The target is bacterial 4a-hydroxytetrahydrobiopterin dehydratase.

Target sequence: MSTDTWEHSPAGLYKRFEFKDFDEAWAFMTKVAAVANRHNHHPRWENEWNVVYIWLITHESADTITSKDIELANAIDTIDV

Starting antibody Fv, with VH and VL each numbered sequentially: VH: QVQLQESGPGLVKPSETLSLTCTVSGFSISNGFWHWVRQAPGKGLEWLGVINSNGYTKYNTPFTSRLTISVDTSKNQFSLKLSSVTAADTAVYYCARLQSFGFGHWGQGTLVTVSS VL: EIVLTQSPDFQSVTPKEKVTITCRASQSVVFFLHWYQQKPDQSPKLLIKHASTLHSGIPSRFSGSGSGTDFTLTINSLEAEDAATYYCQQDQSKPYTFGQGTKLEIK

Structure prediction before any mutation:
Amino acid sequence: MSTDTWEHSPAGLYKRFEFKDFDEAWAFMTKVAAVANRHNHHPRWENEWNVVYIWLITHESADTITSKDIELANAIDTIDV
Amino acid sequence: QVQLQESGPGLVKPSETLSLTCTVSGFSISNGFWHWVRQAPGKGLEWLGVINSNGYTKYNTPFTSRLTISVDTSKNQFSLKLSSVTAADTAVYYCARLQSFGFGHWGQGTLVTVSS
Amino acid sequence: EIVLTQSPDFQSVTPKEKVTITCRASQSVVFFLHWYQQKPDQSPKLLIKHASTLHSGIPSRFSGSGSGTDFTLTINSLEAEDAATYYCQQDQSKPYTFGQGTKLEIK
């Protein structure tokens, strides 16, 4: 799998996810939280009702995109929604 | 409304390949994750695996060497092939879709019997 | 792999009684635990999603509770049509798994 569906920029990997309603967005976020903990790597993210915005960057690498970001993005893309 | 329908041969000889197709209507197969589940007669439900249209697959551990799930987006279908079948593979095979969470859409199921 | 263990395997019940079926997960599934009803020769039917949310069209006598590893399906006033096999299922992590099933029969 690749990060082709994520926006690549100096600010990190970014993706917007839209759901039917808040319940679906929250369940997705709950799965992302579990994935992030397994990877020991956590996103910056926002939620507005049915929309979730995710940014991935590695702060300990002077705020650059690293393999941790890529691996987390790929894992998030396997969440069954 | 989303509908799933299994099709394929109901009888397969031992050591041959079981092949089934699920036709999806009312929703694009390019969106979401598509599953196969089976149930041996008188037994419980067993998850076989999942595919999405982006090439991602995941198979249940006992089936990793024998199972292939594939998708044909032009026909709005996904398929199952299970190689080297034995009598233990006799089951009703269901295709299913998670409606965000939980299997909210199921096909009718198709019985496949593995017999000489 | 997350193993789901249901209890009991089988129960013979009288109409109007309260029925409780449990599902225990070998590790936390948070709230990603769903309940299904299956009648003979039919596909499974989703009853409860996310441990406690009633699926559309399901009678209010069905309810679910629990989180983490211990979950319960309750039928508060059993009707004859509720004779079926019930399964719990988790989709917290792949491979997705089902409990072994609980068969309810009417006395």

Every structure here is predicted, and every verdict on binding is computed from those structures rather than measured.

## Design 1: VH 33 and 101, VL 31 and 94

The swaps are VH phenylalanine 33 to arginine, VH phenylalanine 101 to lysine, VL phenylalanine 31 to tyrosine and VL lysine 94 to leucine. In the starting template, VH Phe33 covers target Thr78, Ile79 and Asp80, and VH Phe101 meets Glu24. VL Phe31 lies against target Trp26, Ala27 and Thr30, while VL Lys94 hydrogen-bonds to the Thr78 backbone.

The predicted effect is to reduce binding. No reliable pose emerges, so the cost of trading aromatic packing for flexible, charged side chains is only a possible explanation.

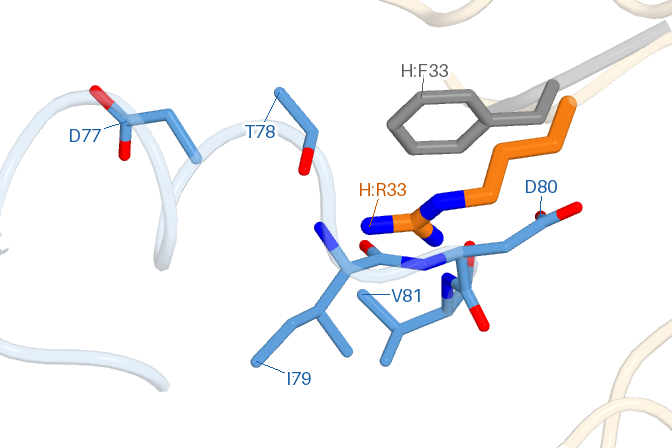
VH phenylalanine 33 to arginine is overlaid on the template pose, with the old side chain gray, the new one orange and target Asp77 through Val81 blue. Only one of the repeated predictions is pictured each time, with dashes for its possible hydrogen bonds; the text follows the consensus of the predictions, so the two can differ.

## Design 2: VH 56, 98 and 101, VL 91

This design combines VH tyrosine 56 to isoleucine, leucine 98 to asparagine and phenylalanine 101 to tyrosine with VL aspartate 91 to tyrosine. On the target, VH Tyr56 touches Met1 and Thr78, VH Leu98 touches Asp80 and VH Phe101 touches Glu24. The VL Asp91 backbone hydrogen-bonds to target Lys31.

Introducing these swaps sharply lowers predicted affinity. The binder's placement is uncertain, and no single swap can be blamed.

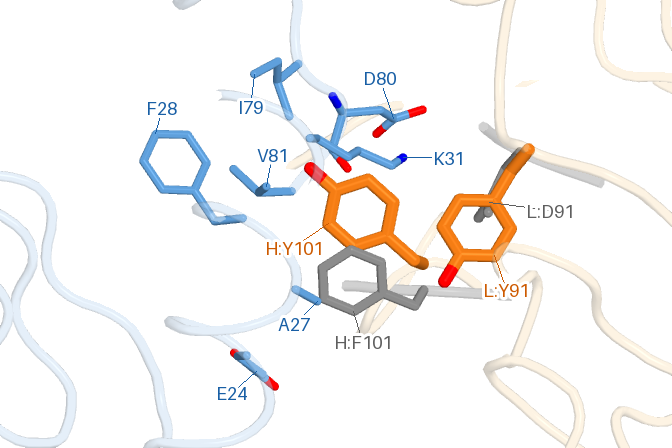
VH phenylalanine 101 to tyrosine and VL aspartate 91 to tyrosine are overlaid on the template pose near target Glu24, Lys31 and Asp80.

## Design 3: VH 33, 58 and 98, VL 92

The swaps are VH phenylalanine 33 to leucine, lysine 58 to asparagine and leucine 98 to valine, plus VL glutamine 92 to leucine. VH Phe33 covers target Thr78 through Asp80, and VH Leu98 meets Asp80. VH Lys58 has no steady partner, and VL Gln92 only grazes target Ala34.

The resulting binder is predicted to grip more firmly, and it becomes the template. VH Leu33 rests on target Thr78 and Asp80, VH Val98 reaches Asp80 and Val81, VH Asn58 brushes Thr78, and VL Leu92 lies against Lys31 and Ala34.

The pose also shifts. VH Val50 meets target Thr78, VH Asn52 hydrogen-bonds to the Asp77 backbone, and VH Phe101 bonds backbone to backbone with Val81, while VL Phe31 leaves Ala27 and Thr30. A closer fit around the target's C-terminus may contribute, though this design cannot apportion credit.

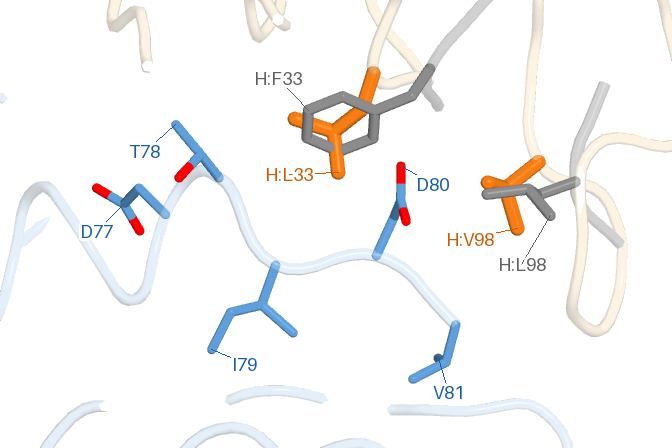
VH phenylalanine 33 to leucine and leucine 98 to valine appear beside target Asp77 through Val81.

## Design 4: VH 33

VH leucine 33 to histidine changes a CDR-H1 residue that rests on target Thr78 and Asp80.

Relative to the template, the swap reduces predicted binding. VH His33 keeps only Asp80. VH Val50 loses target Thr78, VH Val98 loses Asp80, and the backbone bond to Val81 disappears, although VL Phe31 regains Thr30 and VL Tyr96 bonds to Asp80. The polar ring probably unsettles the packing around the target's tail.

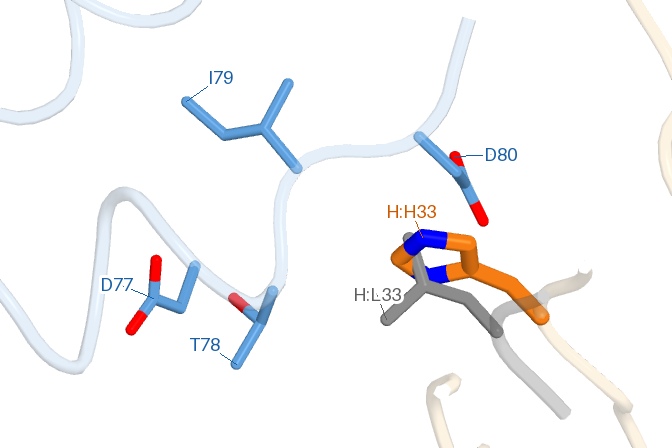
VH leucine 33 to histidine is shown with target Asp77 through Asp80.

## Design 5: VH 33, 56 and 98, VL 92

VH leucine 33 to phenylalanine, VH valine 98 to leucine and VL leucine 92 to glutamine restore starting residues, alongside VH tyrosine 56 to phenylalanine. Between them, the outgoing VH residues touch target Ser2, Thr78, Asp80 and Val81, while VL Leu92 touches Lys31 and Ala34.

These swaps greatly lower computed affinity and leave no dependable pose. Undoing much of design 3 is a plausible cause, but the hydroxyl at VH 56 is lost at the same time.

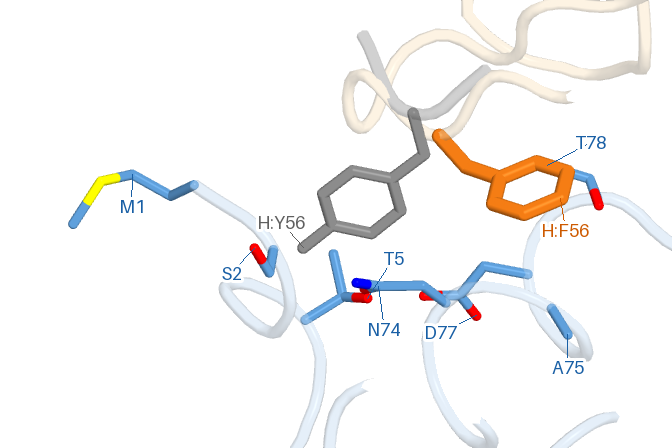
VH tyrosine 56 to phenylalanine is overlaid on the template pose near target Ser2, Asn74 and Thr78.

## Design 6: VL 91

VL aspartate 91 to glutamate lengthens a CDR-L3 residue that holds target Lys31 through a salt bridge and a hydrogen bond from its own backbone.

This yields a binder expected to grip far less firmly, with no clear docking position. Since the charge is unchanged, the likely problem is geometry: an extra methylene may carry the carboxylate out of place.

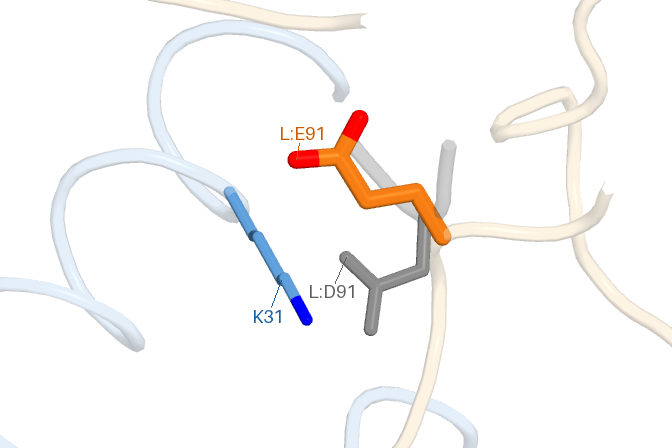
VL aspartate 91 to glutamate is shown with target Lys31.

## Design 7: VH 56, 58 and 100, VL 94

VH tyrosine 56 to lysine, asparagine 58 to lysine and serine 100 to aspartate accompany VL lysine 94 to arginine. VH Tyr56 contacts target Ser2 and Thr78, VH Asn58 brushes Thr78, and VH Ser100 skims Lys20, Glu24 and Val81. VL Lys94 lies along target Thr78, hydrogen-bonding to its side chain and backbone.

The modelled effect is a large loss of binding. The pose is unresolved, but crowding positive charges around target Thr78 could be unfavorable.

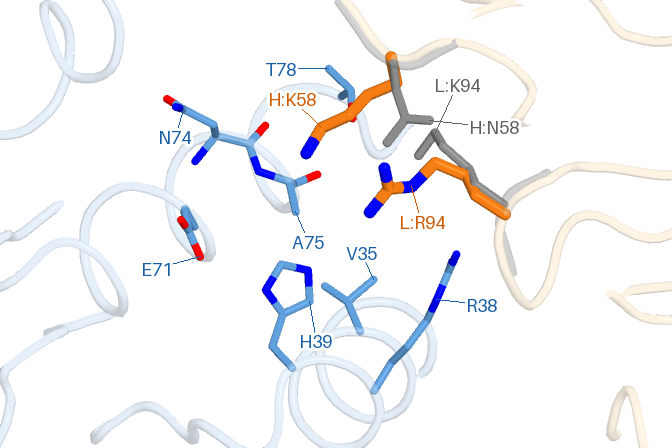
VL lysine 94 to arginine and VH asparagine 58 to lysine are overlaid on the template pose near target Arg38, Asn74 and Thr78.

## Design 8: VH 33 and 100, VL 93 and 96

The swaps are VH leucine 33 to valine, VH serine 100 to proline, VL serine 93 to glycine and VL tyrosine 96 to phenylalanine. VH Leu33 sits on target Thr78 and Asp80. The others touch the target lightly: VH Ser100 at Lys20, Glu24 and Val81, VL Ser93 at Arg38, and VL Tyr96 at Lys31, Thr78 and Asp80.

Introducing them lowers predicted affinity steeply, and no trustworthy contacts can be read. Proline restricts a backbone and glycine loosens it, so altered CDR3 shapes are one possibility.

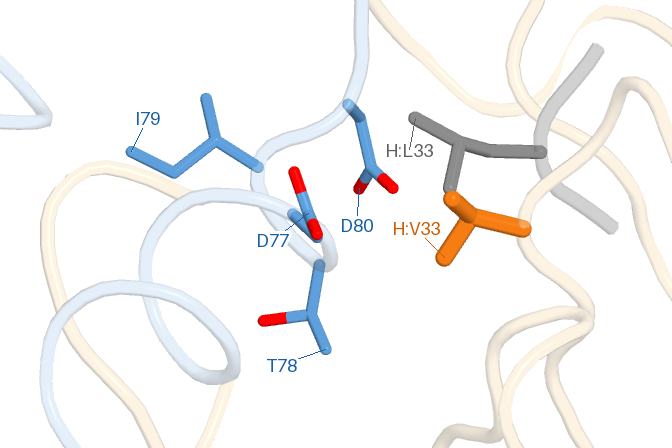
VH leucine 33 to valine appears beside target Asp77 through Asp80.

## Design 9: VH 33

VH leucine 33 to phenylalanine, now alone, replaces the side chain over target Thr78 and Asp80.

The binder is predicted to grip about as firmly, and the template keeps leucine. VH Phe33 adds target Ile79 and VL Tyr96 bonds to Asp80, while VH Val50 loses Thr78. Either hydrophobic residue seems to fit, which suggests that this position alone explains neither design 3 nor design 5.

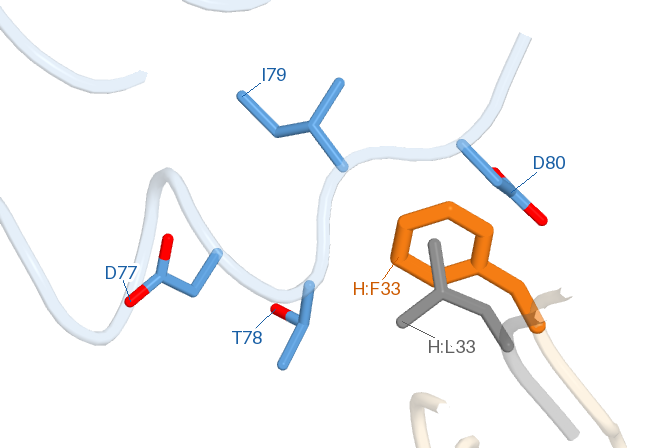
VH leucine 33 to phenylalanine is shown with target Asp77 through Asp80.

## Design 10: VH 33, 54, 57 and 58

All the swaps are in VH: leucine 33 to threonine, asparagine 54 to leucine, threonine 57 to asparagine and asparagine 58 to tyrosine. VH Leu33 contacts target Thr78 and Asp80, VH Asn54 grazes Thr5, and VH Thr57 and Asn58 graze Thr78.

Their combined effect is to reduce computed binding greatly, with no settled pose. A polar residue at VH 33 may contribute, as histidine seems to, but the CDR-H2 changes could matter as much.

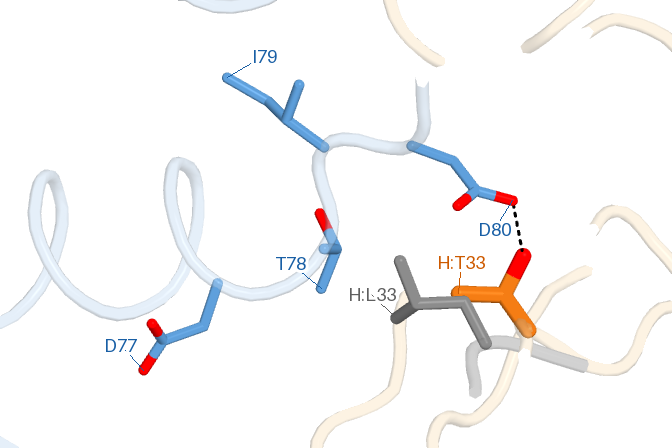
VH leucine 33 to threonine appears beside target Asp77 through Asp80.

## Design 11: VL 92

VL leucine 92 to glutamine restores the starting residue where leucine lies against target Lys31 and Ala34.

This swap alone lowers predicted affinity sharply, and the binder cannot be placed reliably. Alanine's methyl group and lysine's hydrocarbon stem probably form a nonpolar patch on the helix that suits leucine better than an amide. That points to VL 92 as a contributor in designs 3 and 5.

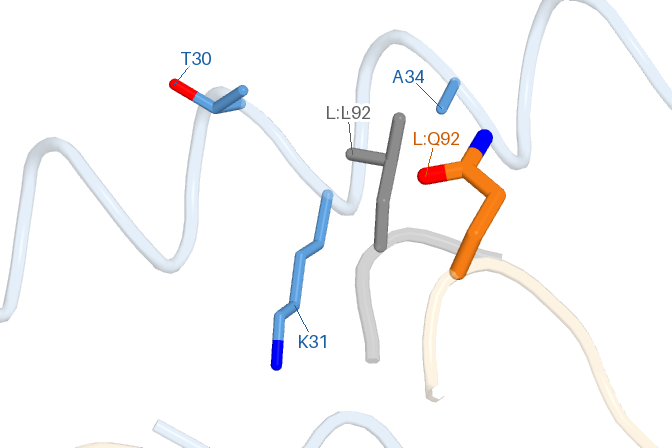
VL leucine 92 to glutamine is shown with target Thr30, Lys31 and Ala34.

## Design 12: VH 52

VH asparagine 52 to tyrosine replaces the CDR-H2 amide that hydrogen-bonds to the backbone of target Asp77.

The resulting binder has a far weaker modelled grip than the template. Its pose is uncertain, but a bulky ring is unlikely to reproduce a bond made at such short reach.

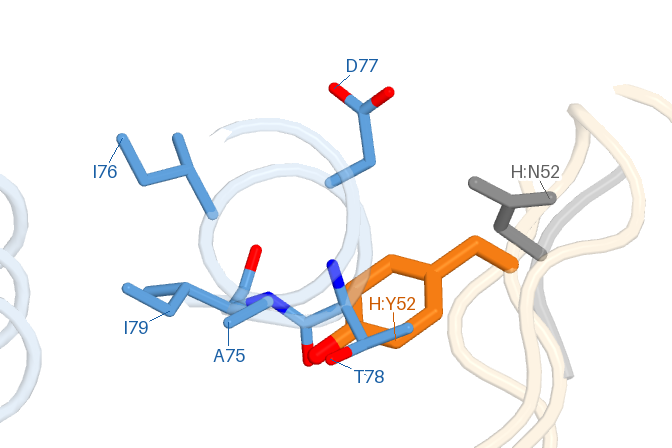
VH asparagine 52 to tyrosine is overlaid on the template pose near target Ala75 through Ile79.

## Design 13: VH 56

VH tyrosine 56 to isoleucine changes the CDR-H2 residue lying against target Ser2 and Thr78.

The predicted effect is a large improvement in binding, and this design becomes the template. VH Ile56 keeps those partners and adds target Asn74. A compact, branched hydrophobe probably fits this helix surface better than a long ring. The same swap is part of design 2, so a group that fares badly can contain a change that helps in another setting.

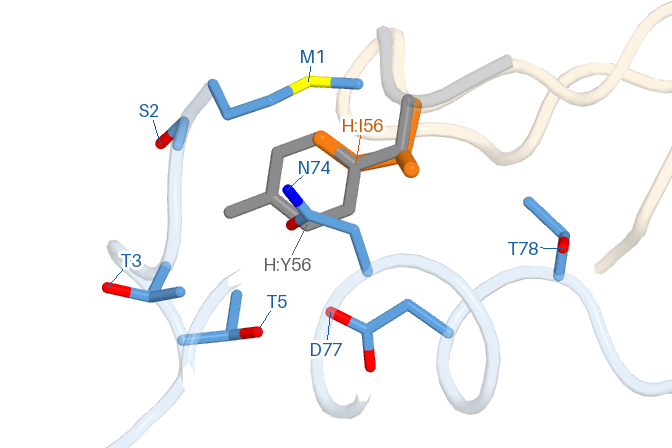
VH tyrosine 56 to isoleucine appears with target Ser2, Asn74, Asp77 and Thr78.

## Design 14: VH 56

VH isoleucine 56 to valine trims a carbon from the side chain touching target Ser2, Asn74 and Thr78.

Introducing valine keeps predicted affinity about level, and isoleucine stays in the template. VH Val56 retains target Asn74 and Thr78 but loses Ser2, and VL Asp91 comes near the like-charged target Asp80. Packing against the helix appears to matter more than reaching Ser2.

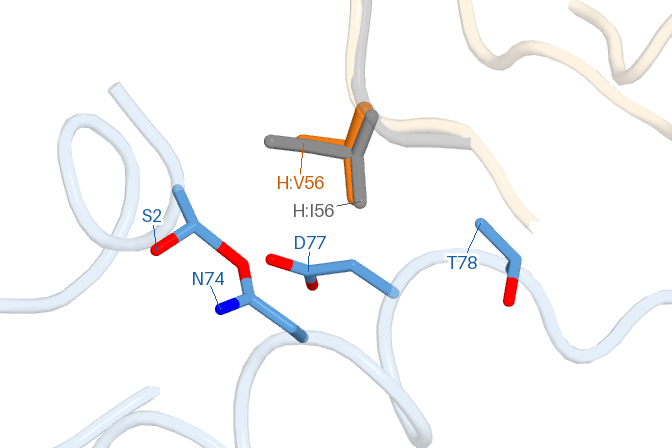
VH isoleucine 56 to valine is shown with target Ser2, Asn74, Asp77 and Thr78.

## Design 15: VH 58

VH asparagine 58 to lysine reverts a residue that now rests against target Thr78.

This yields a binder expected to grip less firmly. VH Lys58 only skims Thr78, although VL Tyr96 gains a hydrogen bond to target Asp80. The short, neutral amide probably settles against the threonine more easily than a long, charged chain.

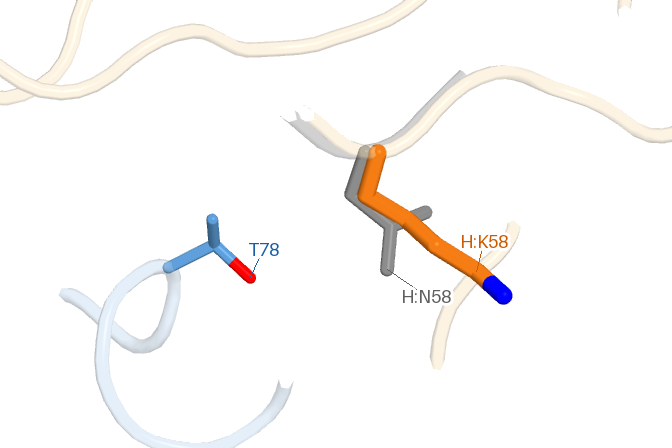
VH asparagine 58 to lysine appears beside target Thr78.

## Design 16: VH 35, 50, 52 and 57

The swaps, all in VH, are histidine 35 to phenylalanine, valine 50 to isoleucine, asparagine 52 to leucine and threonine 57 to isoleucine. VH His35 hydrogen-bonds to target Asp80, and VH Asn52 to the Asp77 backbone. VH Val50 presses on target Thr78, which VH Thr57 just reaches.

The computed effect is a large reduction in binding, with no reliable pose. Phenylalanine and leucine cannot supply those side-chain hydrogen bonds, a likely cause that is not separated from the added bulk.

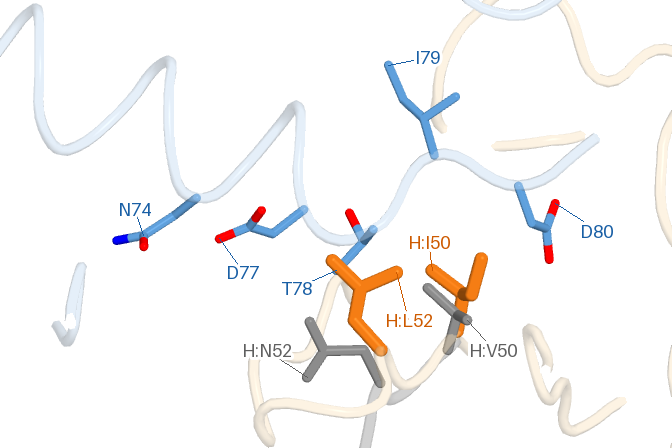
VH asparagine 52 to leucine and valine 50 to isoleucine are overlaid on the template pose near target Asp77, Thr78 and Asp80.

## Design 17: VH 52

VH asparagine 52 to arginine puts a positive charge where the amide bonds to the backbone of target Asp77.

Introducing arginine greatly lowers predicted affinity and leaves the pose in doubt. Together with the tyrosine result, this suggests that the site needs a small backbone partner, and that a charge complementary to Asp77 is no substitute.

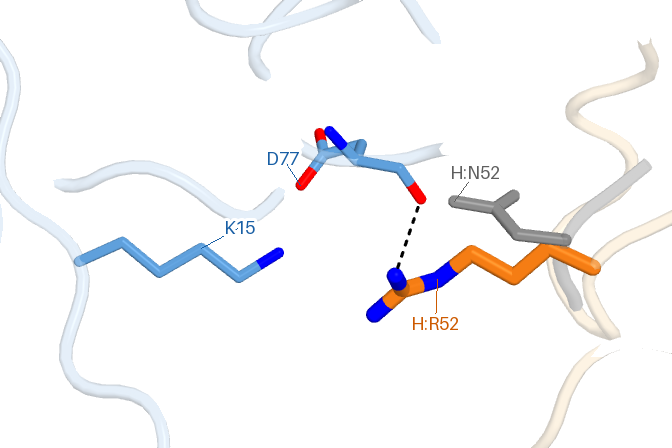
VH asparagine 52 to arginine is shown with target Lys15 and Asp77.

## Design 18: VL 94

VL lysine 94 to asparagine shortens a CDR-L3 residue that lies along target Thr78 and hydrogen-bonds to its side chain and backbone. The lysine's own backbone bonds to target Arg38.

The binder is predicted to grip more firmly and becomes the template. VL Asn94 only grazes target Arg38 and Thr78, while VH Asn54 settles against Thr5. These contacts do not readily explain the gain, though removing a positive charge near Arg38 may help.

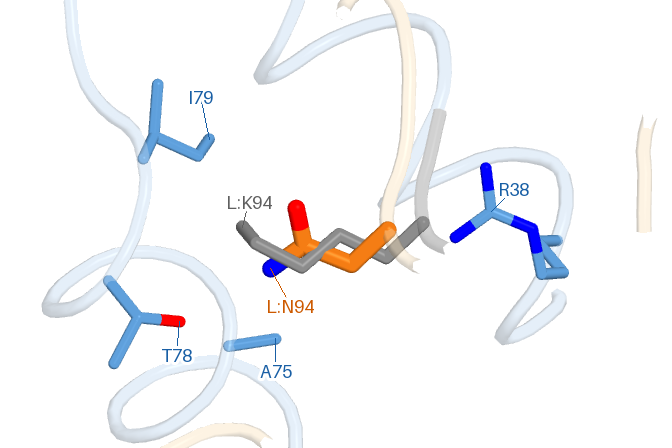
VL lysine 94 to asparagine appears with target Arg38, Ala75, Thr78 and Ile79.

## The resulting design

Design 18 is the best overall, with a confidently modelled interface and far stronger predicted binding than the start. It carries VH Leu33, Ile56, Asn58 and Val98, with VL Leu92 and Asn94.

Final sequence: VH: QVQLQESGPGLVKPSETLSLTCTVSGFSISNGLWHWVRQAPGKGLEWLGVINSNGITNYNTPFTSRLTISVDTSKNQFSLKLSSVTAADTAVYYCARVQSFGFGHWGQGTLVTVSS VL: EIVLTQSPDFQSVTPKEKVTITCRASQSVVFFLHWYQQKPDQSPKLLIKHASTLHSGIPSRFSGSGSGTDFTLTINSLEAEDAATYYCQQDLSNPYTFGQGTKLEIK

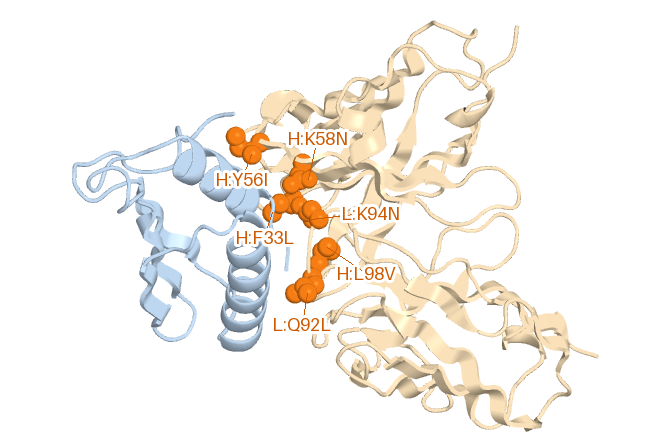
The whole final complex shows the target in pale blue and the binder in pale orange, with side chains that differ from the start as orange spheres.

## What this target wants

The predictions favor hydrophobic packing around the target's C-terminal stretch, from Asn74 to Val81. That means isoleucine or valine at VH 56 and leucine or phenylalanine at VH 33, with asparagine preferred to lysine at VH 58. VH Asn52 supplies a short polar link to the target's Asp77 backbone. VH His35 bonds to target Asp80, and VH Val50, Val98 and Phe101 complete the packing, though none of these is tested alone.

On the target helix bearing Lys31 and Ala34, the predictions favor a short acid at VL 91 and a nonpolar leucine at VL 92. VL Phe32 adds packing there, and VL Ser93 bonds to target Arg38. Nearby, neutral asparagine is preferred to lysine at VL 94.

The predictions argue against histidine at VH 33, large residues at VH 52, glutamate at VL 91 and glutamine at VL 92. Added positive charge also deserves caution: despite the site's many acidic residues, every design that introduces lysine or arginine is predicted to bind more weakly.